# Changing a nanobody's interface with a fungal glutathione peroxidase

The nanobody covered a patch of loops and helices on a glutathione peroxidase from Agaricomycetes, where an exposed tyrosine, a proline and a methionine lay among charged side chains.

Target sequence: MTRADIKERVDKIIEENKVAVFSKSYCPYCMKAKKLLQNNYSDVQTTVLELDTENDGAQIQDYLQEKSGQRTVPNIFIGQKHIGGSSDLADLENEGKLKALMA

Starting nanobody: QVQLQESGGGLEQPGGSLRLSCATSGVISSFLAMGWYRQAPGKQRELVATFYPSGGTYYADFVEGRFTISRDNAKNTVYLQMNGLRPEDTAVYYCHAVTGTGYGGDEDHYWGQGTQVTVSS

This is the structural model for those sequences.
Amino acid sequence: MTRADIKERVDKIIEENKVAVFSKSYCPYCMKAKKLLQNNYSDVQTTVLELDTENDGAQIQDYLQEKSGQRTVPNIFIGQKHIGGSSDLADLENEGKLKALMA
Amino acid sequence: QVQLQESGGGLEQPGGSLRLSCATSGVISSFLAMGWYRQAPGKQRELVATFYPSGGTYYADFVEGRFTISRDNAKNTVYLQMNGLRPEDTAVYYCHAVTGTGYGGDEDHYWGQGTQVTVSS
């Protein structure tokens, strides 16, 4: 895929889903984030992209770093806003703020 | 470059037990992750359990405490102890290892040939 195709694909996933999680299938922090979302927000429209299974996964990570400042996974967007990683998601949930972002 | 060889699959009754083994040519402590996936006919491959360099483990929800992953670093071998087997556990079980530089970097995936586990209905 070209760089323009990468940008279009990533931006579309973030735009079209309440929650977008850019993930790697083996990553324990990714699994923790996905489990939190599944257990507490299973009714929210969520898309997970497993970058380690994508041919262009590294290019997607490069673009995510350009867009958000974060290359690491999990890389989480809610309502098109960059939330951060697993610890950031957990902090919002523990502070009682995550549910309002899902609205 | 990393070779993985599974053993220990077979036919069991519901409620029975099996222990799967995976011998590796690599050094287990250097892997980003090592563990087990399974694939039933007509379904996608799914994670069962994984080990991490920190000693941490992860189990899929469907395991429900029935399976235990363990390792013997001296033998370069990972095990999956499977208890309370159910017909829905019927699948080919694949050993899996990941090498690389971390979650913000690149990785390589290695898979064994698979071992069949069949639980009678």
């Amino acid at each position: 895929m070209t760089r323009a195709d990468i940008k279009e694909r990533v931006d579309k996933i973030i735009e079209e889903n309440k929650v977008a999680v850019f993930s790697k299938s083996y990553c324990p922090y990714c699994m923790k984030a996905k489990k939190l979302l599944q257990n507490n927000y299973s009714d929210v429209q969520t898309t997970v992209l497993e970058l380690d299974t994508e041919n262009d996964g590294a290019q997607i990570q490069d673009y995510l770093q350009e867009k958000s400042g974060q290359r690491t996974v999990p890389n989480i967007f809610i309502g098109q806003k960059h939330i951060g990683g697993s610890s950031d998601l957990a902090d919002l949930e523990n502070e009682g703020k995550l549910k309002a972002l899902m609205a | 470059q990393v070779q993985l060889q599974e053993s220990g699959g077979g036919l069991e009754q519901p409620g029975g037990s099996l222990r799967l083994s995976c011998a590796t040519s690599g050094v287990i402590s250097s892997f980003l992750a090592m563990g087990w996936y399974r694939q039933a006919p007509g379904k996608q491959r799914e994670l069962v359990a994984t080990f991490y360099p920190s000693g941490g483990t992860y189990y899929a929800d469907f395991v429900e405490g029935r399976f235990t992953i363990s390792r013997d670093n001296a033998k370069n071998t990972v095990y999956l102890q499977m208890n309370g087997l159910r017909p829905e556990d019927t699948a080919v079980y694949y050993c899996h290892a990941v090498t690389g530089t971390g979650y913000g970097g690149d990785e390589d995936h290695y898979w064994g040939q698979g071992t069949q586990v069949t639980v009678s209905s």

Nothing was measured: the structures were predicted, and each effect came from comparing computed interfaces. Each mutant was built on the template, the best design so far. Numbering is sequential along each chain, and residues are the binder's unless assigned to the target.

## Y to H at position 58, G to L at 102, Y to E at 103, D to N at 106

In CDR2, Y58 lay against target M31. In CDR3, G102 and D106 grazed the target, while Y103 covered target residues 26 to 29 and made backbone hydrogen bonds to target K24 and Q61.

The predicted outcome was a gain of affinity, and this mutant became the template. The binder shifted: H58 still met target M31, L102 grazed target Y26, and E103 had no steady partner. N106 and framework Y37 gained hydrogen bonds to target R71 and D52 respectively, perhaps offsetting losses that included D61's salt bridge to target K35.

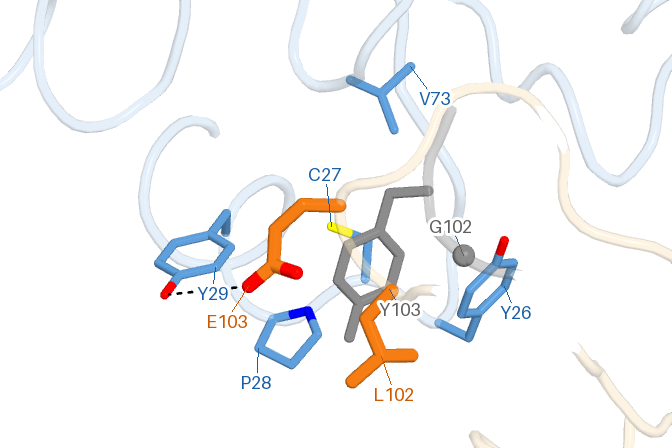
Y to E at 103 and G to L at 102 near target Y26 to Y29, with old side chains gray, new ones orange and target residues blue. Dashes in these pictures mark polar contacts in a single prediction; the text follows the consensus of the predictions, so the two can differ.

## Y to D at position 52, H to Q at 96, L to F at 102

Y52 in CDR2 hydrogen-bonded to the backbone of target Y26 and rested on target P28. In CDR3, H96 packed against target Y26, which L102 brushed.

These changes sharply lowered predicted affinity. No reliable pose emerged, leaving no contacts to explain why.

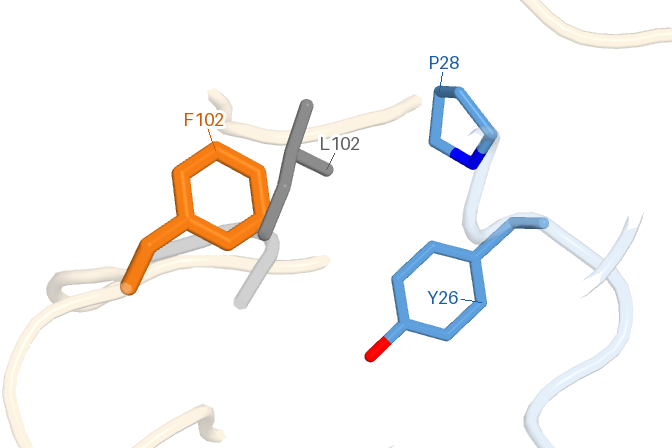
L to F at 102, laid onto the template's pose, near target Y26 and P28.

## N to F at position 106

N106 in CDR3 hydrogen-bonded to target R71.

With this change, the complex was expected to be more stable, and F106 was carried forward. It packed against the same arginine, whose flat, charged tip probably suited an aromatic ring better than a small amide.

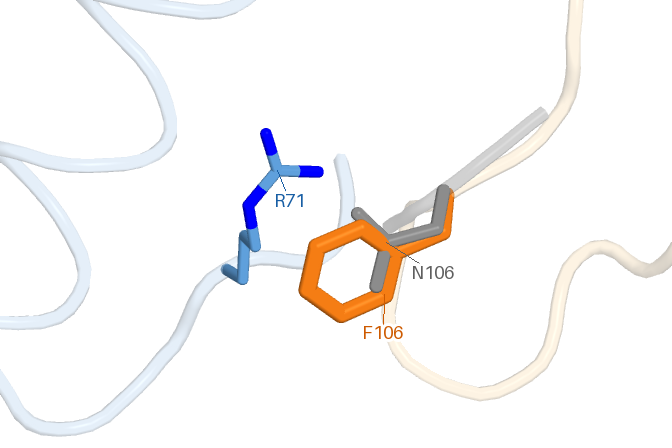
N to F at 106 beside target R71.

## Y to G at position 52, E to A at 107

Y52 held target Y26 and P28. E107 in CDR3 formed a salt bridge with target K24 and a hydrogen bond with target Y26.

Predicted binding dropped steeply. The binder sat differently, with G52 disengaged and A107 bonded backbone to backbone with target D52. The removed side chains may have set its orientation.

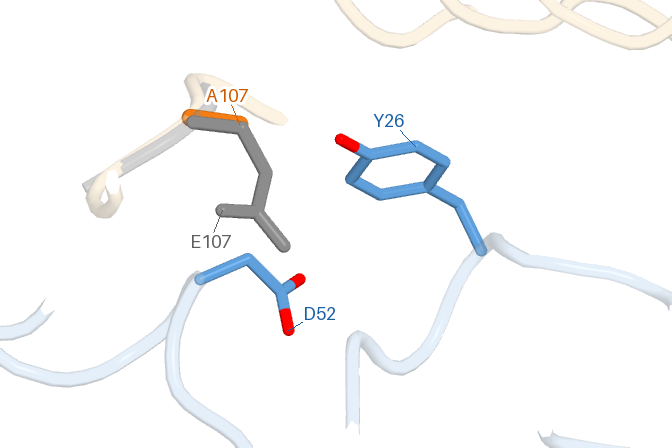
E to A at 107 near target Y26 and D52, with the template laid onto the mutant's pose.

## T to R at position 99, G to S at 104, H to N at 109

Within CDR3, T99 had no steady partner and G104 skimmed target R71 and T72. H109 hydrogen-bonded to target K24 and leaned on target Y26 and D52.

The changes were predicted to benefit binding and entered the template. The new residues made little or no contact, but L102 now packed against target C27 and Y29, suggesting an indirect effect through the loop's shape.

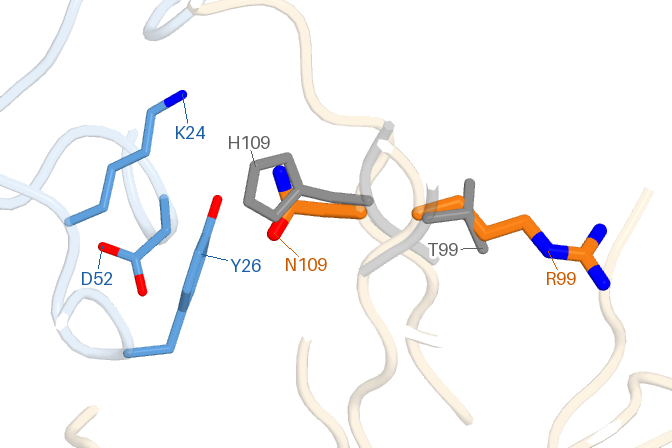
H to N at 109 and T to R at 99, with target K24, Y26 and D52.

## A to I at position 33, Y to D at 52, L to Y at 102, E to G at 107

A33 in CDR1, Y52 and E107 all engaged target Y26, while L102 covered target C27 and Y29.

Computed binding went far down. No dependable pose was found, so no single change could be blamed.

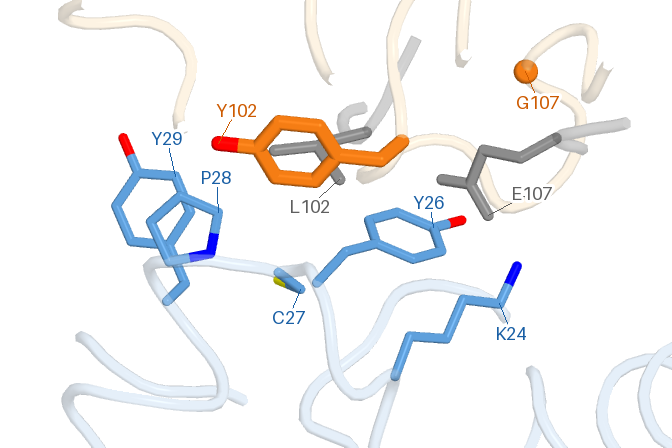
L to Y at 102 and E to G at 107, with target K24, Y26, C27 and Y29.

## H to V at position 58, V to W at 98, N to Y at 109

H58 touched target M31, V98 in CDR3 packed against target Y26, and N109 grazed target Y26 and D52.

The prediction was a large loss of affinity, with the binder's placement uncertain. Two bulkier residues might have crowded target Y26.

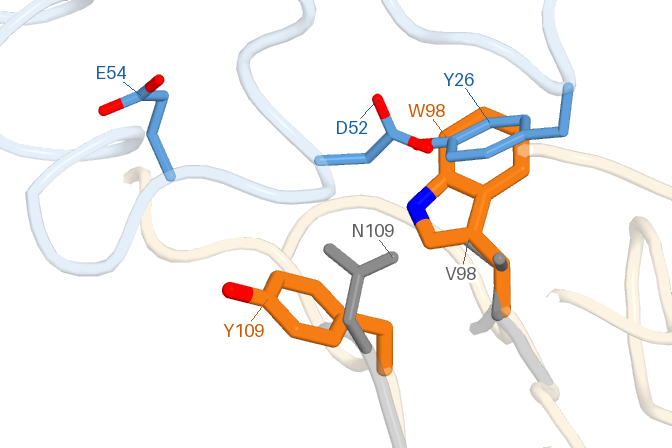
V to W at 98 and N to Y at 109, laid onto the template's pose, with target Y26, D52 and E54.

## L to F at position 32, Y to W at 52, G to Y at 105, F to Q at 106

L32 in CDR1 brushed target Y26, whose backbone Y52 held. G105 made backbone hydrogen bonds to target Q61 and R71, and F106 lay against the latter.

These changes lowered modelled affinity. F32 and W52 added packing, and Y105 met target Q65 and R71, but Q106 lost contact. Giving up the F106 ring or the G105 backbone bonds may have outweighed the additions.

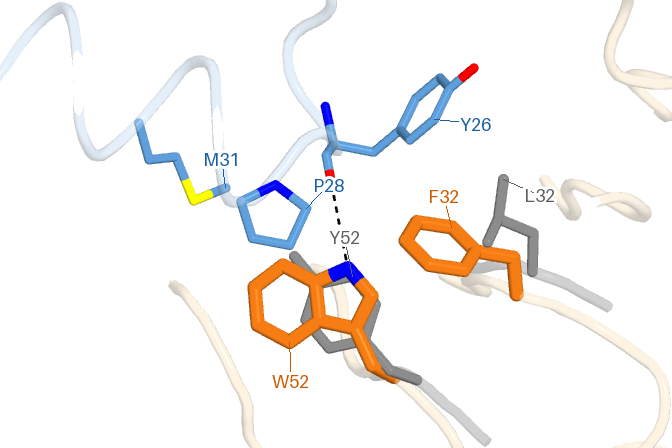
Y to W at 52 and L to F at 32, with target Y26, P28 and M31.

## Y to R at position 52, V to M at 98, S to D at 104, F to W at 106

Y52 and V98 contacted target Y26. F106 rested on target R71, which S104 skimmed.

The complex was predicted to be much less stable. Without a trustworthy pose, the cause remained unclear.

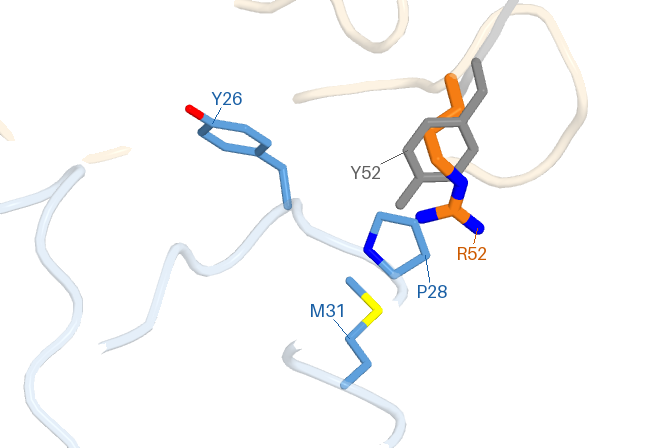
Y to R at 52, with target Y26, P28 and M31.

## L to Y at position 32, N to S at 109

Both old residues grazed target Y26, and N109 also brushed target D52.

Predicted binding rose, and both changes were kept. Y32 packed against target Y26 as A33 eased away, while S109 had no steady partner. Contact between the two rings may have helped, though neither change was tested alone.

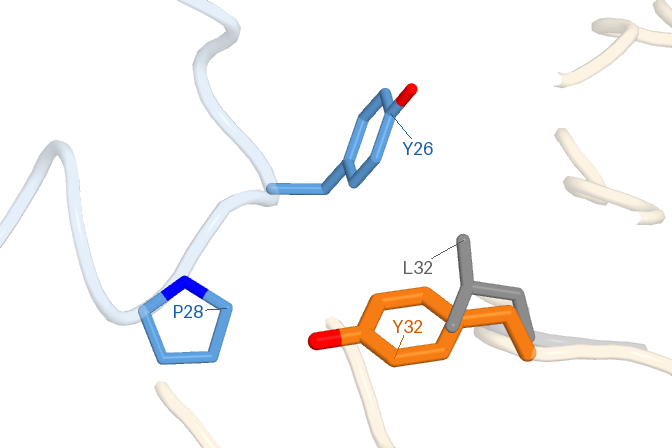
L to Y at 32 near target Y26 and P28.

## Y to L at position 52, F to E at 106

Y52 held target Y26 and P28, and F106 covered target R71.

The pair was predicted to be detrimental to binding. L52 met target M31 instead, and E106 touched target R71 without a salt bridge. Leucine's side chain cannot hydrogen-bond and glutamate has no ring, so either could have contributed.

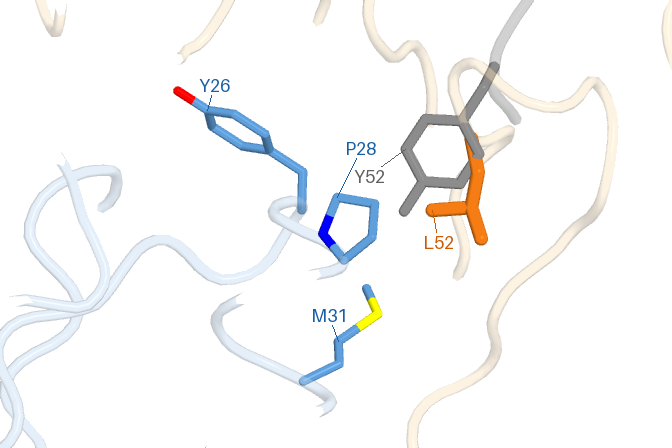
Y to L at 52, with target Y26, P28 and M31.

## L to G at position 102, E to D at 103, F to D at 106, E to D at 107

L102 covered target C27 and Y29, E103 grazed target T72, F106 met target R71, and E107 held target K24 and Y26.

Modelled binding went down. D103 packed against target T72 and D106 formed a salt bridge with target R71, but G102 made little contact and D107 lost the bridge to target K24. The shorter side chains at 102 and 107 probably lacked reach.

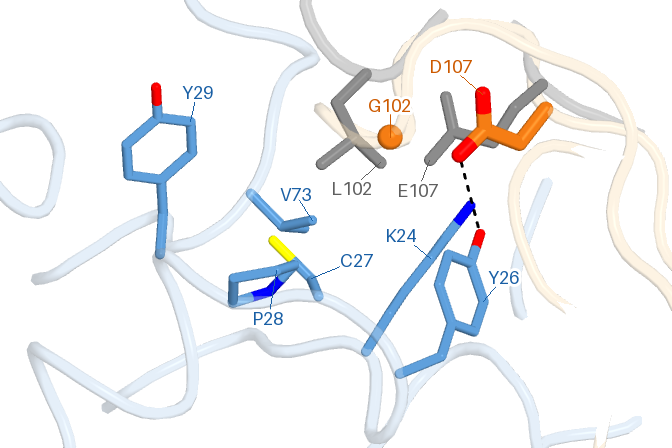
L to G at 102 and E to D at 107, with target K24, Y26, C27 and Y29.

## A to T at position 33, L to E at 102

A33 brushed target Y26, and L102 lay across target C27 and Y29.

A loss of affinity was predicted. T33 packed against target Y26, but E102 kept only target C27, and G105 lost its bond to target Q61. A charge may have fitted poorly on this largely nonpolar patch.

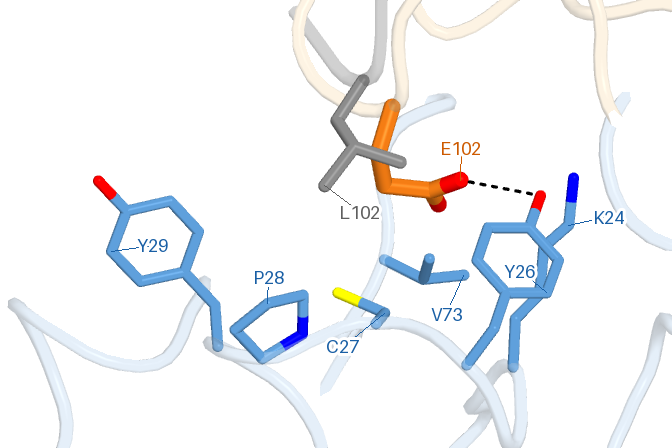
L to E at 102, with target Y26, C27 and Y29.

## Y to F at position 32, F to R at 106, E to K at 107

Y32 touched target Y26, F106 met target R71, and E107 paired with target K24.

These changes greatly lowered predicted affinity. F32 packed against target Y26 and P28, but R106 and K107 disengaged and G105 lost its backbone bonds. Repulsion from the target's positive side chains was a likely cause.

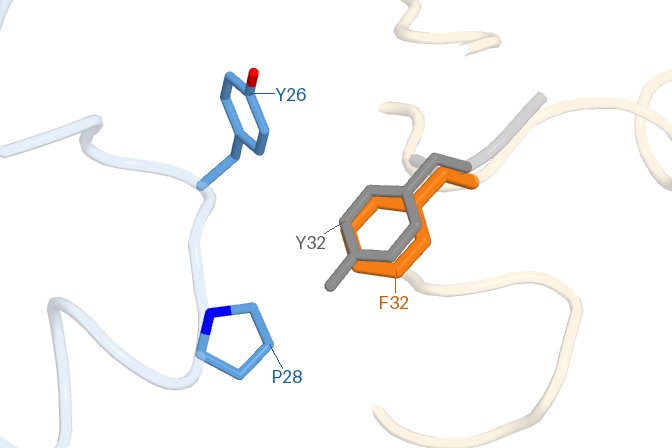
Y to F at 32 near target Y26 and P28.

## Y to F at position 32, Y to R at 52, E to L at 107

All three old residues engaged target Y26, with Y52 also on target P28 and E107 on target K24.

The complex was expected to be far less stable. The binder could not be placed reliably, so contacts offered no explanation.

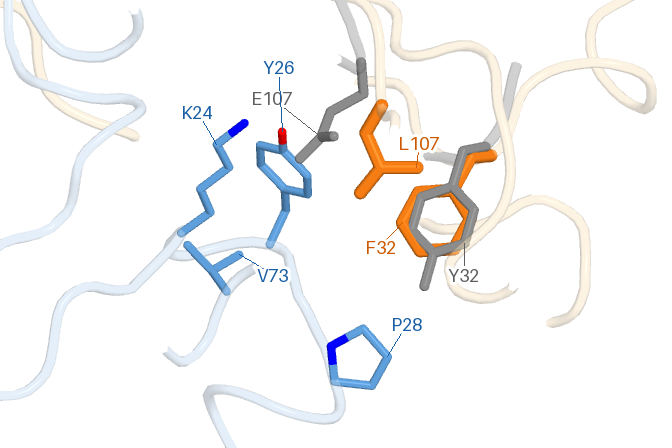
E to L at 107 and Y to F at 32, with target K24, Y26 and P28.

## A to Y at position 33, E to Q at 107

A33 skimmed target Y26, while E107 bonded to target K24 and Y26.

Computed binding dropped sharply. Y33 packed against target Y26 and P28, while Y32's packing and Y52's hydrogen bond disappeared, and Q107 only grazed its former partners. Crowding, the missing charge or both may have been responsible.

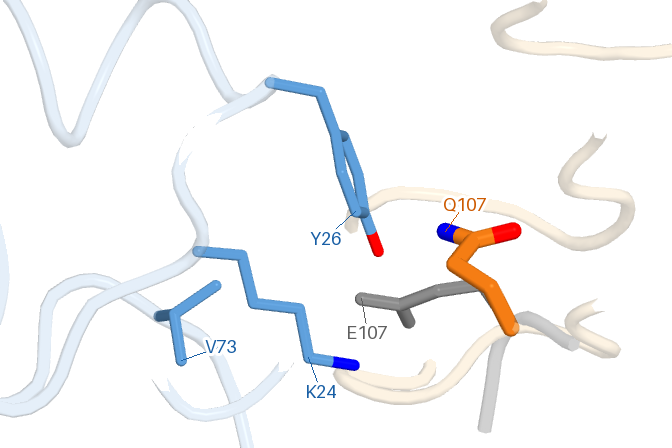
E to Q at 107, with target K24, Y26 and V73.

## What the target wanted from a binder

The best design was the template formed by L to Y at position 32 and N to S at 109. It also carried H58, R99, L102, E103, S104 and F106, and was predicted to bind far better than the start, with a confidently modelled interface.

Final nanobody: QVQLQESGGGLEQPGGSLRLSCATSGVISSFYAMGWYRQAPGKQRELVATFYPSGGTHYADFVEGRFTISRDNAKNTVYLQMNGLRPEDTAVYYCHAVRGTLESGFEDSYWGQGTQVTVSS

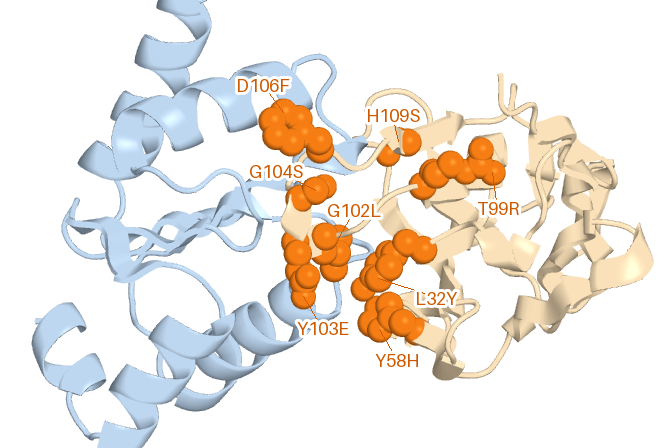
The final complex, with the target pale blue, the binder pale orange and side chains that differ from the start as orange spheres.

The predictions favored surrounding target Y26 with Y32, H96 and V98, a tyrosine at 52 to bond to its backbone, and a glutamate at 107 to reach both it and target K24. Every mutant that replaced Y52 or E107 fared worse, although each carried other changes too.

Around that core, they favored leucine at 102 against target C27 and Y29, glycine at 105 for backbone bonds, and phenylalanine at 106 against target R71, the only change tested alone. H58 covered target M31, while framework Y37, R45 and L47 together covered target S25, D52 and T53.

Judging from combined changes, the things to avoid were extra bulk at 33 or 98, glycine or a negative charge at 102, and positive charge at 106 or 107.